The target was the UPF0235 protein MSMEG_3845 from Mycolicibacterium smegmatis.

Target sequence: MSETVVVRVKPGSRKGPLVETADDGTLTIYVQERAVDGKANAAVTKLLAAHLGVPPSRVELASGATARLKRFRIS

Starting nanobody (VHH), numbered sequentially along the chain: QVQLQESGGGLVQAGGSLRLSCAASGRFSSIKKMGWYRQAPGKERELVATITSGGRTKYADSVRGRFTIARDNAKNTVYLQMNSLNPEDTAVYYCNAILVPSEYKALMEYWGQGTQVTVSS

Structure prediction before any mutation:
């Protein structure tokens, strides 16, 4: 009983921290952390959890760790 | 708590037809896309067909011309008409939906439990 959200991630962006929602509900999440440090996914998880209104402990990267389009599971 | 309910699977002879249905239930504002995927024993799940809210369709090459996807927006239901079935179409067929549930303000992906289609020679 888990749900999956698909997000477009923009690491290393001075726009961040920012969550943009497209007309169709697609999220784009901007973070200043760079992908190479491994910190970007943690920053995205925090922003995503806040946007969804859930604790970060319920949000887990499911696939796309190295891709710009990532899937997060909400448990 | 969005749920997808598939129906219409079964056993059919080669050359025959089946019609699959999948209804989305729960609280959501809109469905961006619905579709069908299938998984045969020992193979990876593969796309069969999708349809967007605007009516744009996409089909796997292996089913083009034989399968037709359609939707009924009022019932939040997608159908797959499968004609000229052959044994290679044997698989579990899974409904997939991309939608924005009322609980979350985000585009989410949901899967059904699957329905078996078996095509005999």
């Amino acid at each position: 009983m888990s749900e999956t959200v698909v997000v477009r991630v923009k690491p290393g962006s001075r726009k961040g921290p920012l969550v943009e929602t497209a007309d169709d509900g697609t999220l784009t999440i901007y973070v200043q952390e760079r992908a190479v440090d491994g910190k970007a996914n943690a920053a995205v998880t925090k922003l995503l959890a806040a946007h969804l209104g859930v604790p970060p402990s319920r949000v887990e990267l499911a696939s796309g760790a190295t891709a710009r389009l990532k899937r997060f599971r909400i448990s | 708590q969005v749920q997808l309910q598939e129906s219409g699977g079964g056993l059919v002879q080669a050359g025959g037809s089946l019609r699959l249905s999948c209804a989305a239930s729960g609280r959501f504002s809109s469905i961006k896309k619905m579709g069908w995927y299938r998984q045969a024993p020992g193979k990876e799940r593969e796309l069969v067909a999708t349809i967007t809210s605007g009516g744009r369709t996409k089909y796997a090459d292996s089913v083009r011309g034989r399968f037709t996807i359609a939707r009924d927006n009022a019932k939040n239901t997608v159908y797959l008409q499968m004609n000229s079935l052959n044994p290679e179409d044997t698989a579990v067929y899974y409904c997939n939906a991309i939608l924005v549930p009322s609980e979350y303000k985000a585009l989410m992906e949901y899967w059904g439990q699957g329905t078996q289609v078996t095509v005999s020679s």

All structures and binding outcomes here were computed, and none was measured.

The first trial made K105->Q in the binder's CDR3, and predicted binding moved neither up nor down. Lysine and glutamine both made a backbone hydrogen bond to target H51. A backbone bond needs no particular side chain, which probably explains why the charge could go without cost. The starting sequence remained the working design.

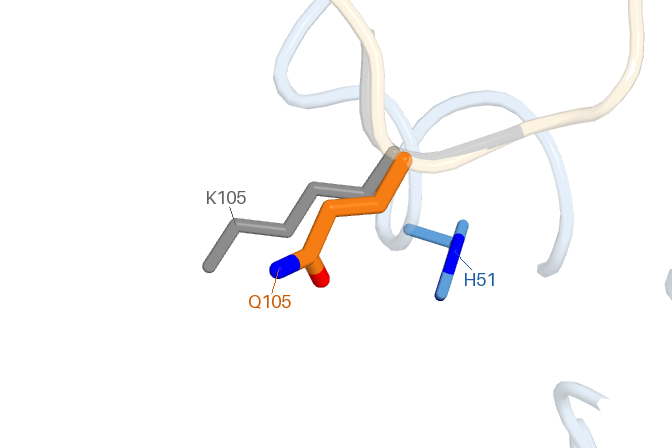
K105->Q beside target H51, with the old side chain in gray, the new one in orange and target residues in blue. Throughout, dashed lines are the polar contacts of just the one model drawn; a bond that most other predictions lack is treated as absent in the text.

The variant combining V100->L, A106->G, M108->L and E109->Q in CDR3 was predicted to lose affinity. In the working design, V100 grazed target D24 and G25, A106 rested against target L27, and M108 lay along target E3, T4 and V5. E109 made a backbone hydrogen bond with target T4 and a salt bridge with target R71. The variant could not be placed reliably on the target. Losing the negative charge and some packing may have contributed, but no single substitution could be blamed, and none was kept.

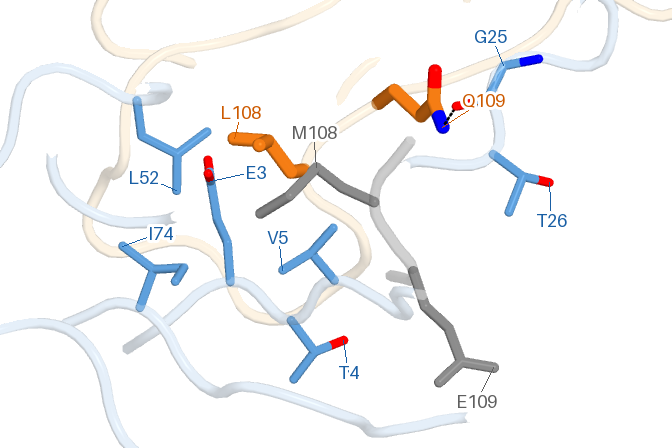
M108->L and E109->Q, with target E3, T4, V5, G25, T26, L52 and I74.

The Y104->M variant, set against the working design, was a weaker predicted binder. The CDR3 tyrosine had covered target L52, in a helix, and V54, in a loop. With methionine there was no dependable model of the complex. A flexible chain may be a poor replacement for a broad ring on this hydrophobic patch, and Y104 stayed.

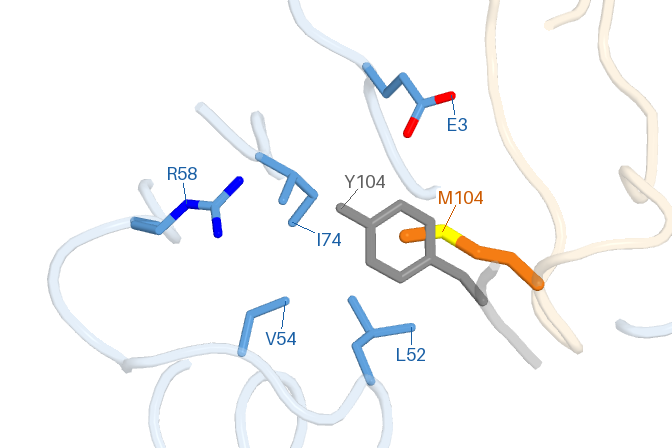
Y104->M near target E3, L52, V54, R58 and I74.

When I98->L was made in CDR3, predicted recognition of the target improved. Neither residue had a lasting contact with the target, so direct contacts did not explain the gain. The differently branched side chain may have changed how the loop sat. This variant became the working design.

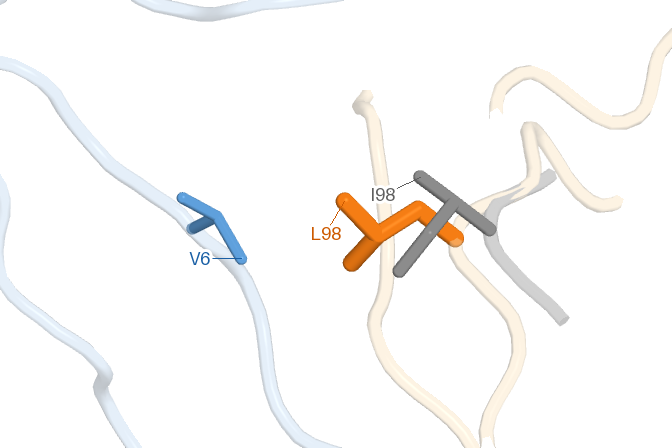
I98->L, with target V6.

As a variant of the working design, the combination of Y104->L, K105->N, L107->Y and M108->N was a far weaker predicted binder. Y104 had leaned on target L52, and K105 had made its backbone bond to target H51. L107 had formed backbone hydrogen bonds with target V6 and G25, while M108 had touched target E3, T4, V5 and I74. No trustworthy binding arrangement emerged for the variant. A polar asparagine seemed ill suited to the largely hydrophobic site around position 108, though its effect was not isolated. The set was dropped.

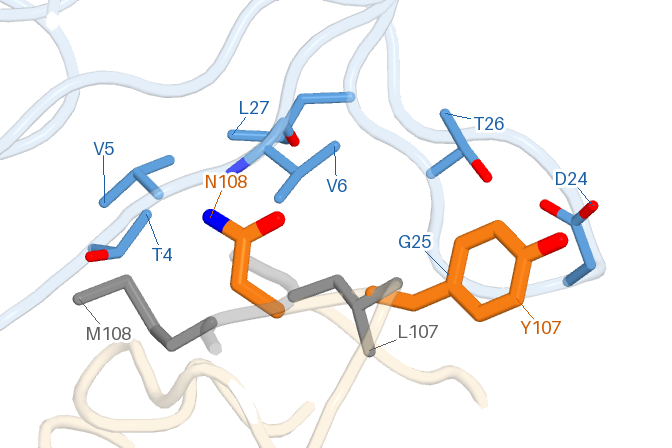
L107->Y and M108->N, with target T4 to V6 and D24 to L27.

For K105->N, A106->Y, L107->Y and M108->G together, the verdict on predicted binding was much worse. These substitutions replaced the CDR3 stretch that had met target H51, L27, V6, G25 and the E3 to V5 strand, and the variant's position on the target was again uncertain. Two bulky rings may have crowded the interface, while glycine removed all side-chain packing at position 108. The working design was unchanged.

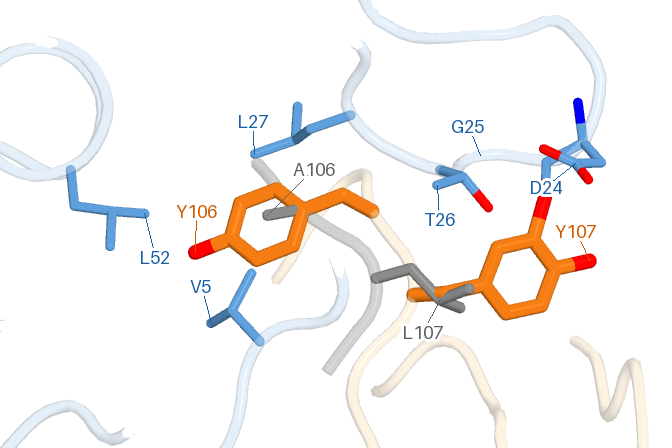
L107->Y and A106->Y, with target V5, D24 to L27 and L52.

With L107->G alone, the direction of predicted binding was downward. Leucine had sat against target G25 and made backbone bonds with target V6 and G25, whereas glycine only brushed target V5, V6 and G25. The salt bridge from binder K32 to target D24 also disappeared. Glycine has the backbone atoms for those hydrogen bonds, so their loss suggested that a side chain here helped hold the loop in place. L107 was retained.

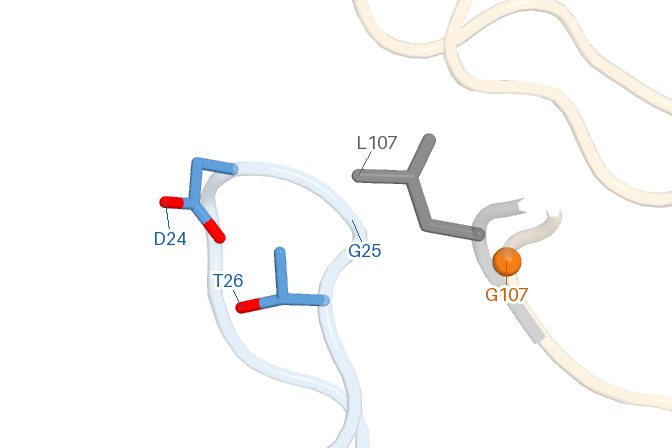
L107->G beside target D24, G25 and T26.

The variant carrying K32->R in CDR1 with Y104->K, M108->F and Y110->I in CDR3 was expected to lose affinity. R32 kept the salt bridge with target D24 and added a hydrogen bond to target T26. K104 traded contact with target L52 for a salt bridge with target E3. F108 lay along target E3, T4 and V5 without reaching I74, and I110 lost the tyrosine's hydrogen bond and packing with target E3. Binder L107 also came away from target G25, and binder E103 no longer sat near the like-charged target E3. The new polar contacts apparently did not make up for the lost packing, and the set was discarded.

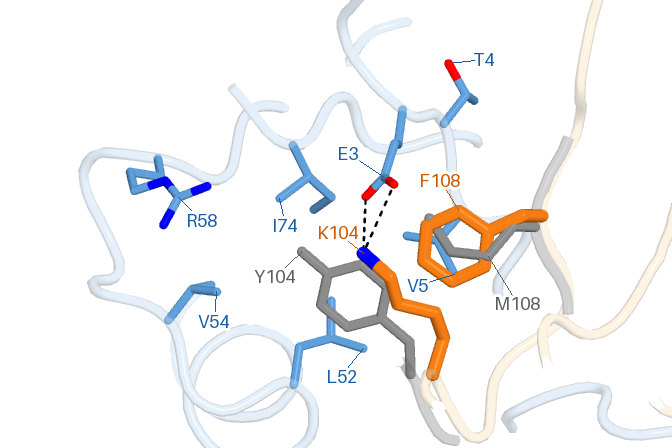
M108->F and Y104->K, with target E3 to V5, L52, V54, R58 and I74.

The single substitution M108->F, set against the working design, gave a far stronger predicted binder. Phenylalanine kept methionine's contacts with target E3, T4, V5 and I74 and also reached target L52. Its larger, rigid ring probably filled the hydrophobic space between the target's strands and helix more completely. The preceding trial had included the same substitution, where its companions evidently masked the benefit. F108 was carried forward in the working design.

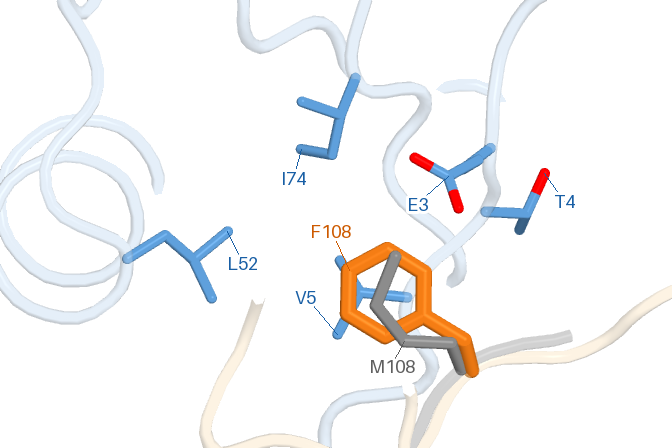
M108->F among target E3, T4, V5, L52 and I74.

When K105->R was made, predicted recognition continued essentially unaltered. Arginine made the same backbone hydrogen bond to target H51 as lysine. Together with the glutamine result, this suggested that the side chain mattered little, at least among long polar residues. K105 stayed.

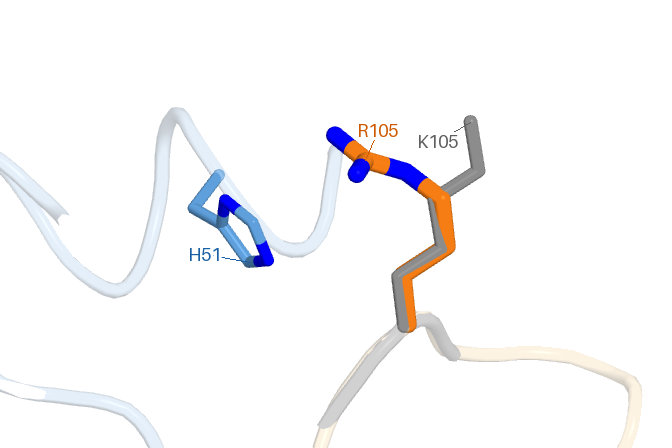
K105->R beside target H51.

As a variant of the working design, E109->L was a much weaker predicted binder. Leucine kept the backbone bond with target T4 and lay against target R71, but could not form glutamate's salt bridge with it. The binder shifted on the target, losing the salt bridge from its K32 to target D24 and the hydrogen bond from its Y110 to target E3. The charge pair with R71 therefore appeared to help position the whole interface, and E109 was kept.

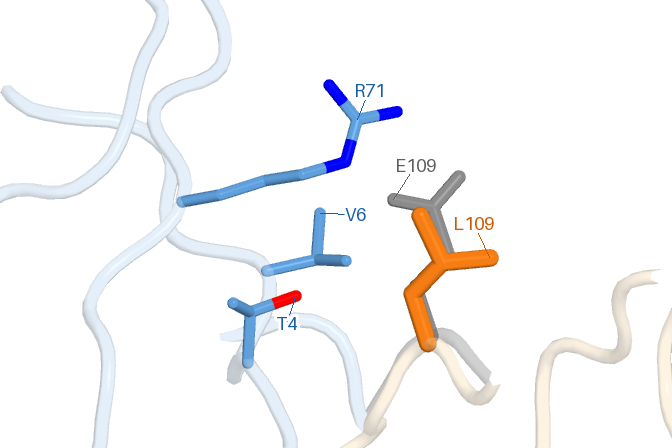
E109->L, with target T4, V6 and R71.

For S29->T in CDR1, the verdict on predicted binding was steady. Neither serine nor threonine engaged the target consistently, so the extra methyl group had little to act on. The substitution was not adopted in this trial.

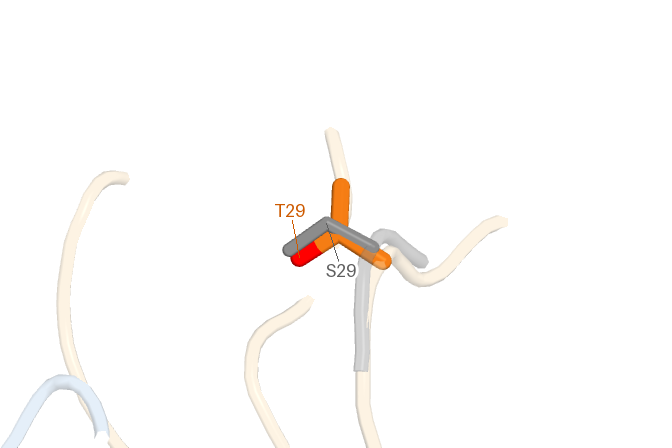
S29->T, with no target residue close enough to be drawn.

With K32->Y in CDR1, predicted binding showed no clear movement. Lysine had both rested against target D24 and formed a salt bridge with it, and tyrosine kept only the packing. This salt bridge thus seemed replaceable, unlike the one with target R71. The working design kept K32.

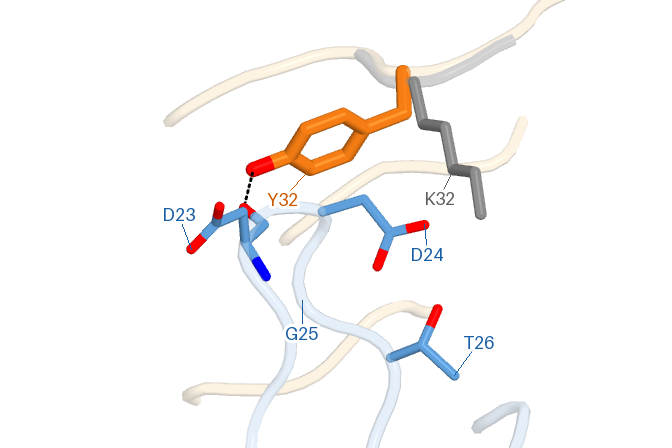
K32->Y near target D23, D24, G25 and T26.

The variant combining S29->T, V100->I, P101->N and L107->V was predicted to gain affinity. T29 stayed clear of the target, and I100 grazed target D24 and G25 as valine had. N101 made a hydrogen bond to target E3, which proline had not contacted. V107 kept the backbone bond with target V6, lost the one with target G25, and nestled against both G25 and T26. Elsewhere, binder K105 lost its bond to target H51 and binder F108 its contact with target L52. The new hydrogen bond and valine's preference for an extended backbone were plausible contributors, but neither was tested alone. All four substitutions entered the working design.

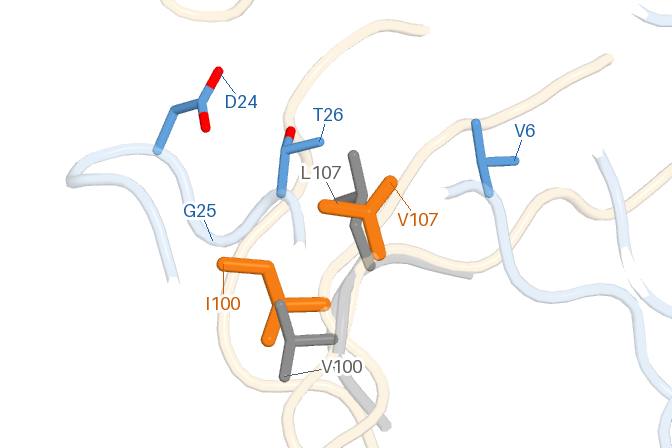
L107->V and V100->I, with target V6, D24, G25 and T26.

The A106->L variant, set against the working design, was a weaker predicted binder. Alanine had touched target L27, and leucine touched V5 as well. Neighboring binder V107 gained packing with target V6 and a backbone bond with target G25 but left target T26. The added contacts did not account for the decline, though the larger side chain may have nudged the loop out of a better fit. A106 was retained.

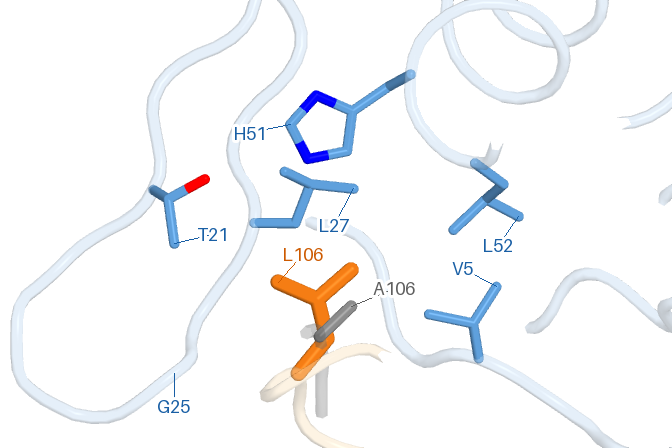
A106->L among target V5, T21, G25, L27, H51 and L52.

When Y110->H was made, predicted recognition deteriorated. Tyrosine had lain against target E3 and hydrogen bonded to it, while the shorter histidine hardly reached it. Binder N101 lost its own bond to target E3, and binder V107 its contact with target T26. Backbone bonds gained from binder Y104 and K105 to target H51 apparently did not compensate, and Y110 stayed.

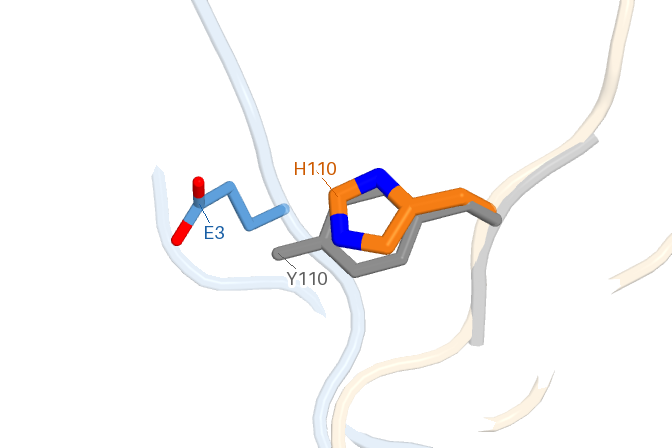
Y110->H beside target E3.

As a variant of the working design, Y104->H was a weaker predicted binder. Histidine still met target L52 but no longer V54. It and binder K105 gained backbone bonds to target H51, while binder N101 lost its bond to target E3. As with methionine, the result suggested that this patch preferred tyrosine's broad ring. The substitution was rejected.

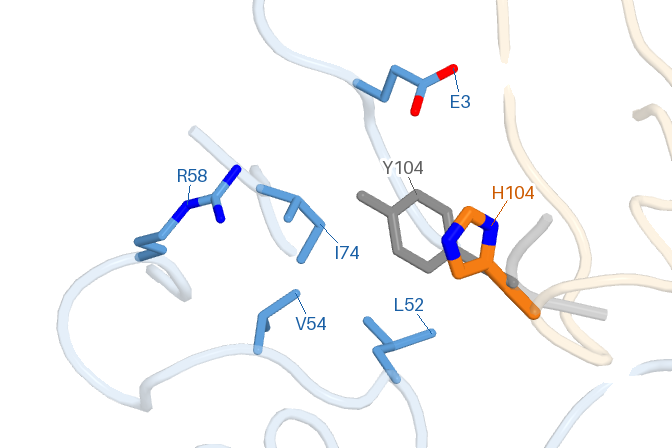
Y104->H near target E3, L52, V54, R58 and I74.

For K32->H, V107->F, F108->V and E109->D together, the verdict on predicted binding was far worse. H32 lost hold of target D24, and the smaller V108 kept target E3 and V5 but gave up T4 and I74. F107 reproduced valine's contacts, and D109 preserved both the backbone bond with target T4 and the salt bridge with target R71. Binder N101 lost its bond to target E3, although binder L98, Y104 and D109 made new contacts. Removing the ring at position 108 was a likely cause, given its earlier benefit, but was not isolated here. None of the substitutions was kept.

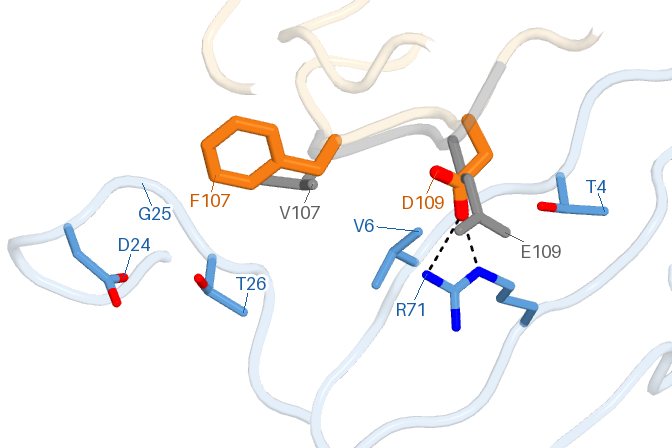
V107->F and E109->D, with target T4, V6, D24 to T26 and R71.

With Y110->N, the direction of predicted binding was downward. Asparagine still touched and hydrogen bonded to target E3, and binder W111 gained a backbone bond with target S2. However, binder N101 lost its bond to target E3, as it had with histidine at position 110. Tyrosine may have supported that arrangement better than either smaller residue, and it was kept.

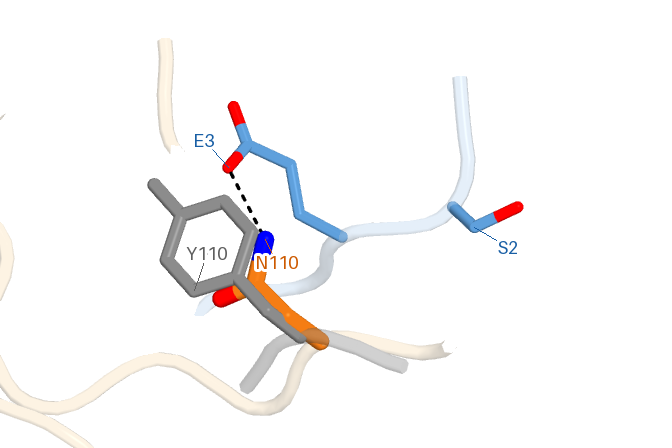
Y110->N beside target S2 and E3.

The best design overall carried S29->T, I98->L, V100->I, P101->N, L107->V and M108->F. Its predicted binding was far better than that of the starting nanobody, and its interface was modelled with confidence.

Final sequence: QVQLQESGGGLVQAGGSLRLSCAASGRFTSIKKMGWYRQAPGKERELVATITSGGRTKYADSVRGRFTIARDNAKNTVYLQMNSLNPEDTAVYYCNALLINSEYKAVFEYWGQGTQVTVSS

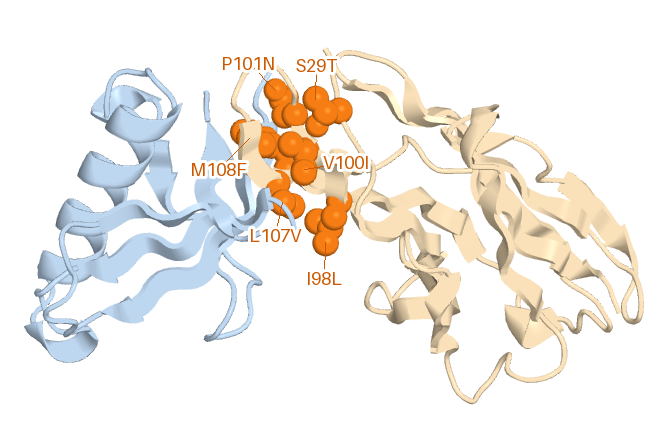
The final complex, with the target in pale blue, the binder in pale orange and side chains that differ from the start as orange spheres.

The predictions favored a CDR3 running along the target's first strand, with backbone hydrogen bonds from binder positions 107 and 109 to target V6 and T4. On that frame they favored phenylalanine at binder position 108, against target E3 to V5 and I74, and glutamate at 109, paired with target R71. Tyrosine was preferred both at 104, over target L52 and V54, and at 110, against target E3. Small alanine suited 106 beside target L27, and valine or leucine suited 107 beside target G25. Asparagine at 101 added a bond to target E3, though it was only tried in combination. Binder positions 29, 32 and 105 tolerated the single substitutions tried, and leucine was preferred at 98 despite making no lasting contact.

The predictions disfavored replacing either tyrosine, enlarging position 106 to leucine, putting glycine at 107 or removing the charge at 109. Every combination that placed a nonaromatic replacement at 108 also fared worse, and extra contacts elsewhere were no guarantee of better predicted binding.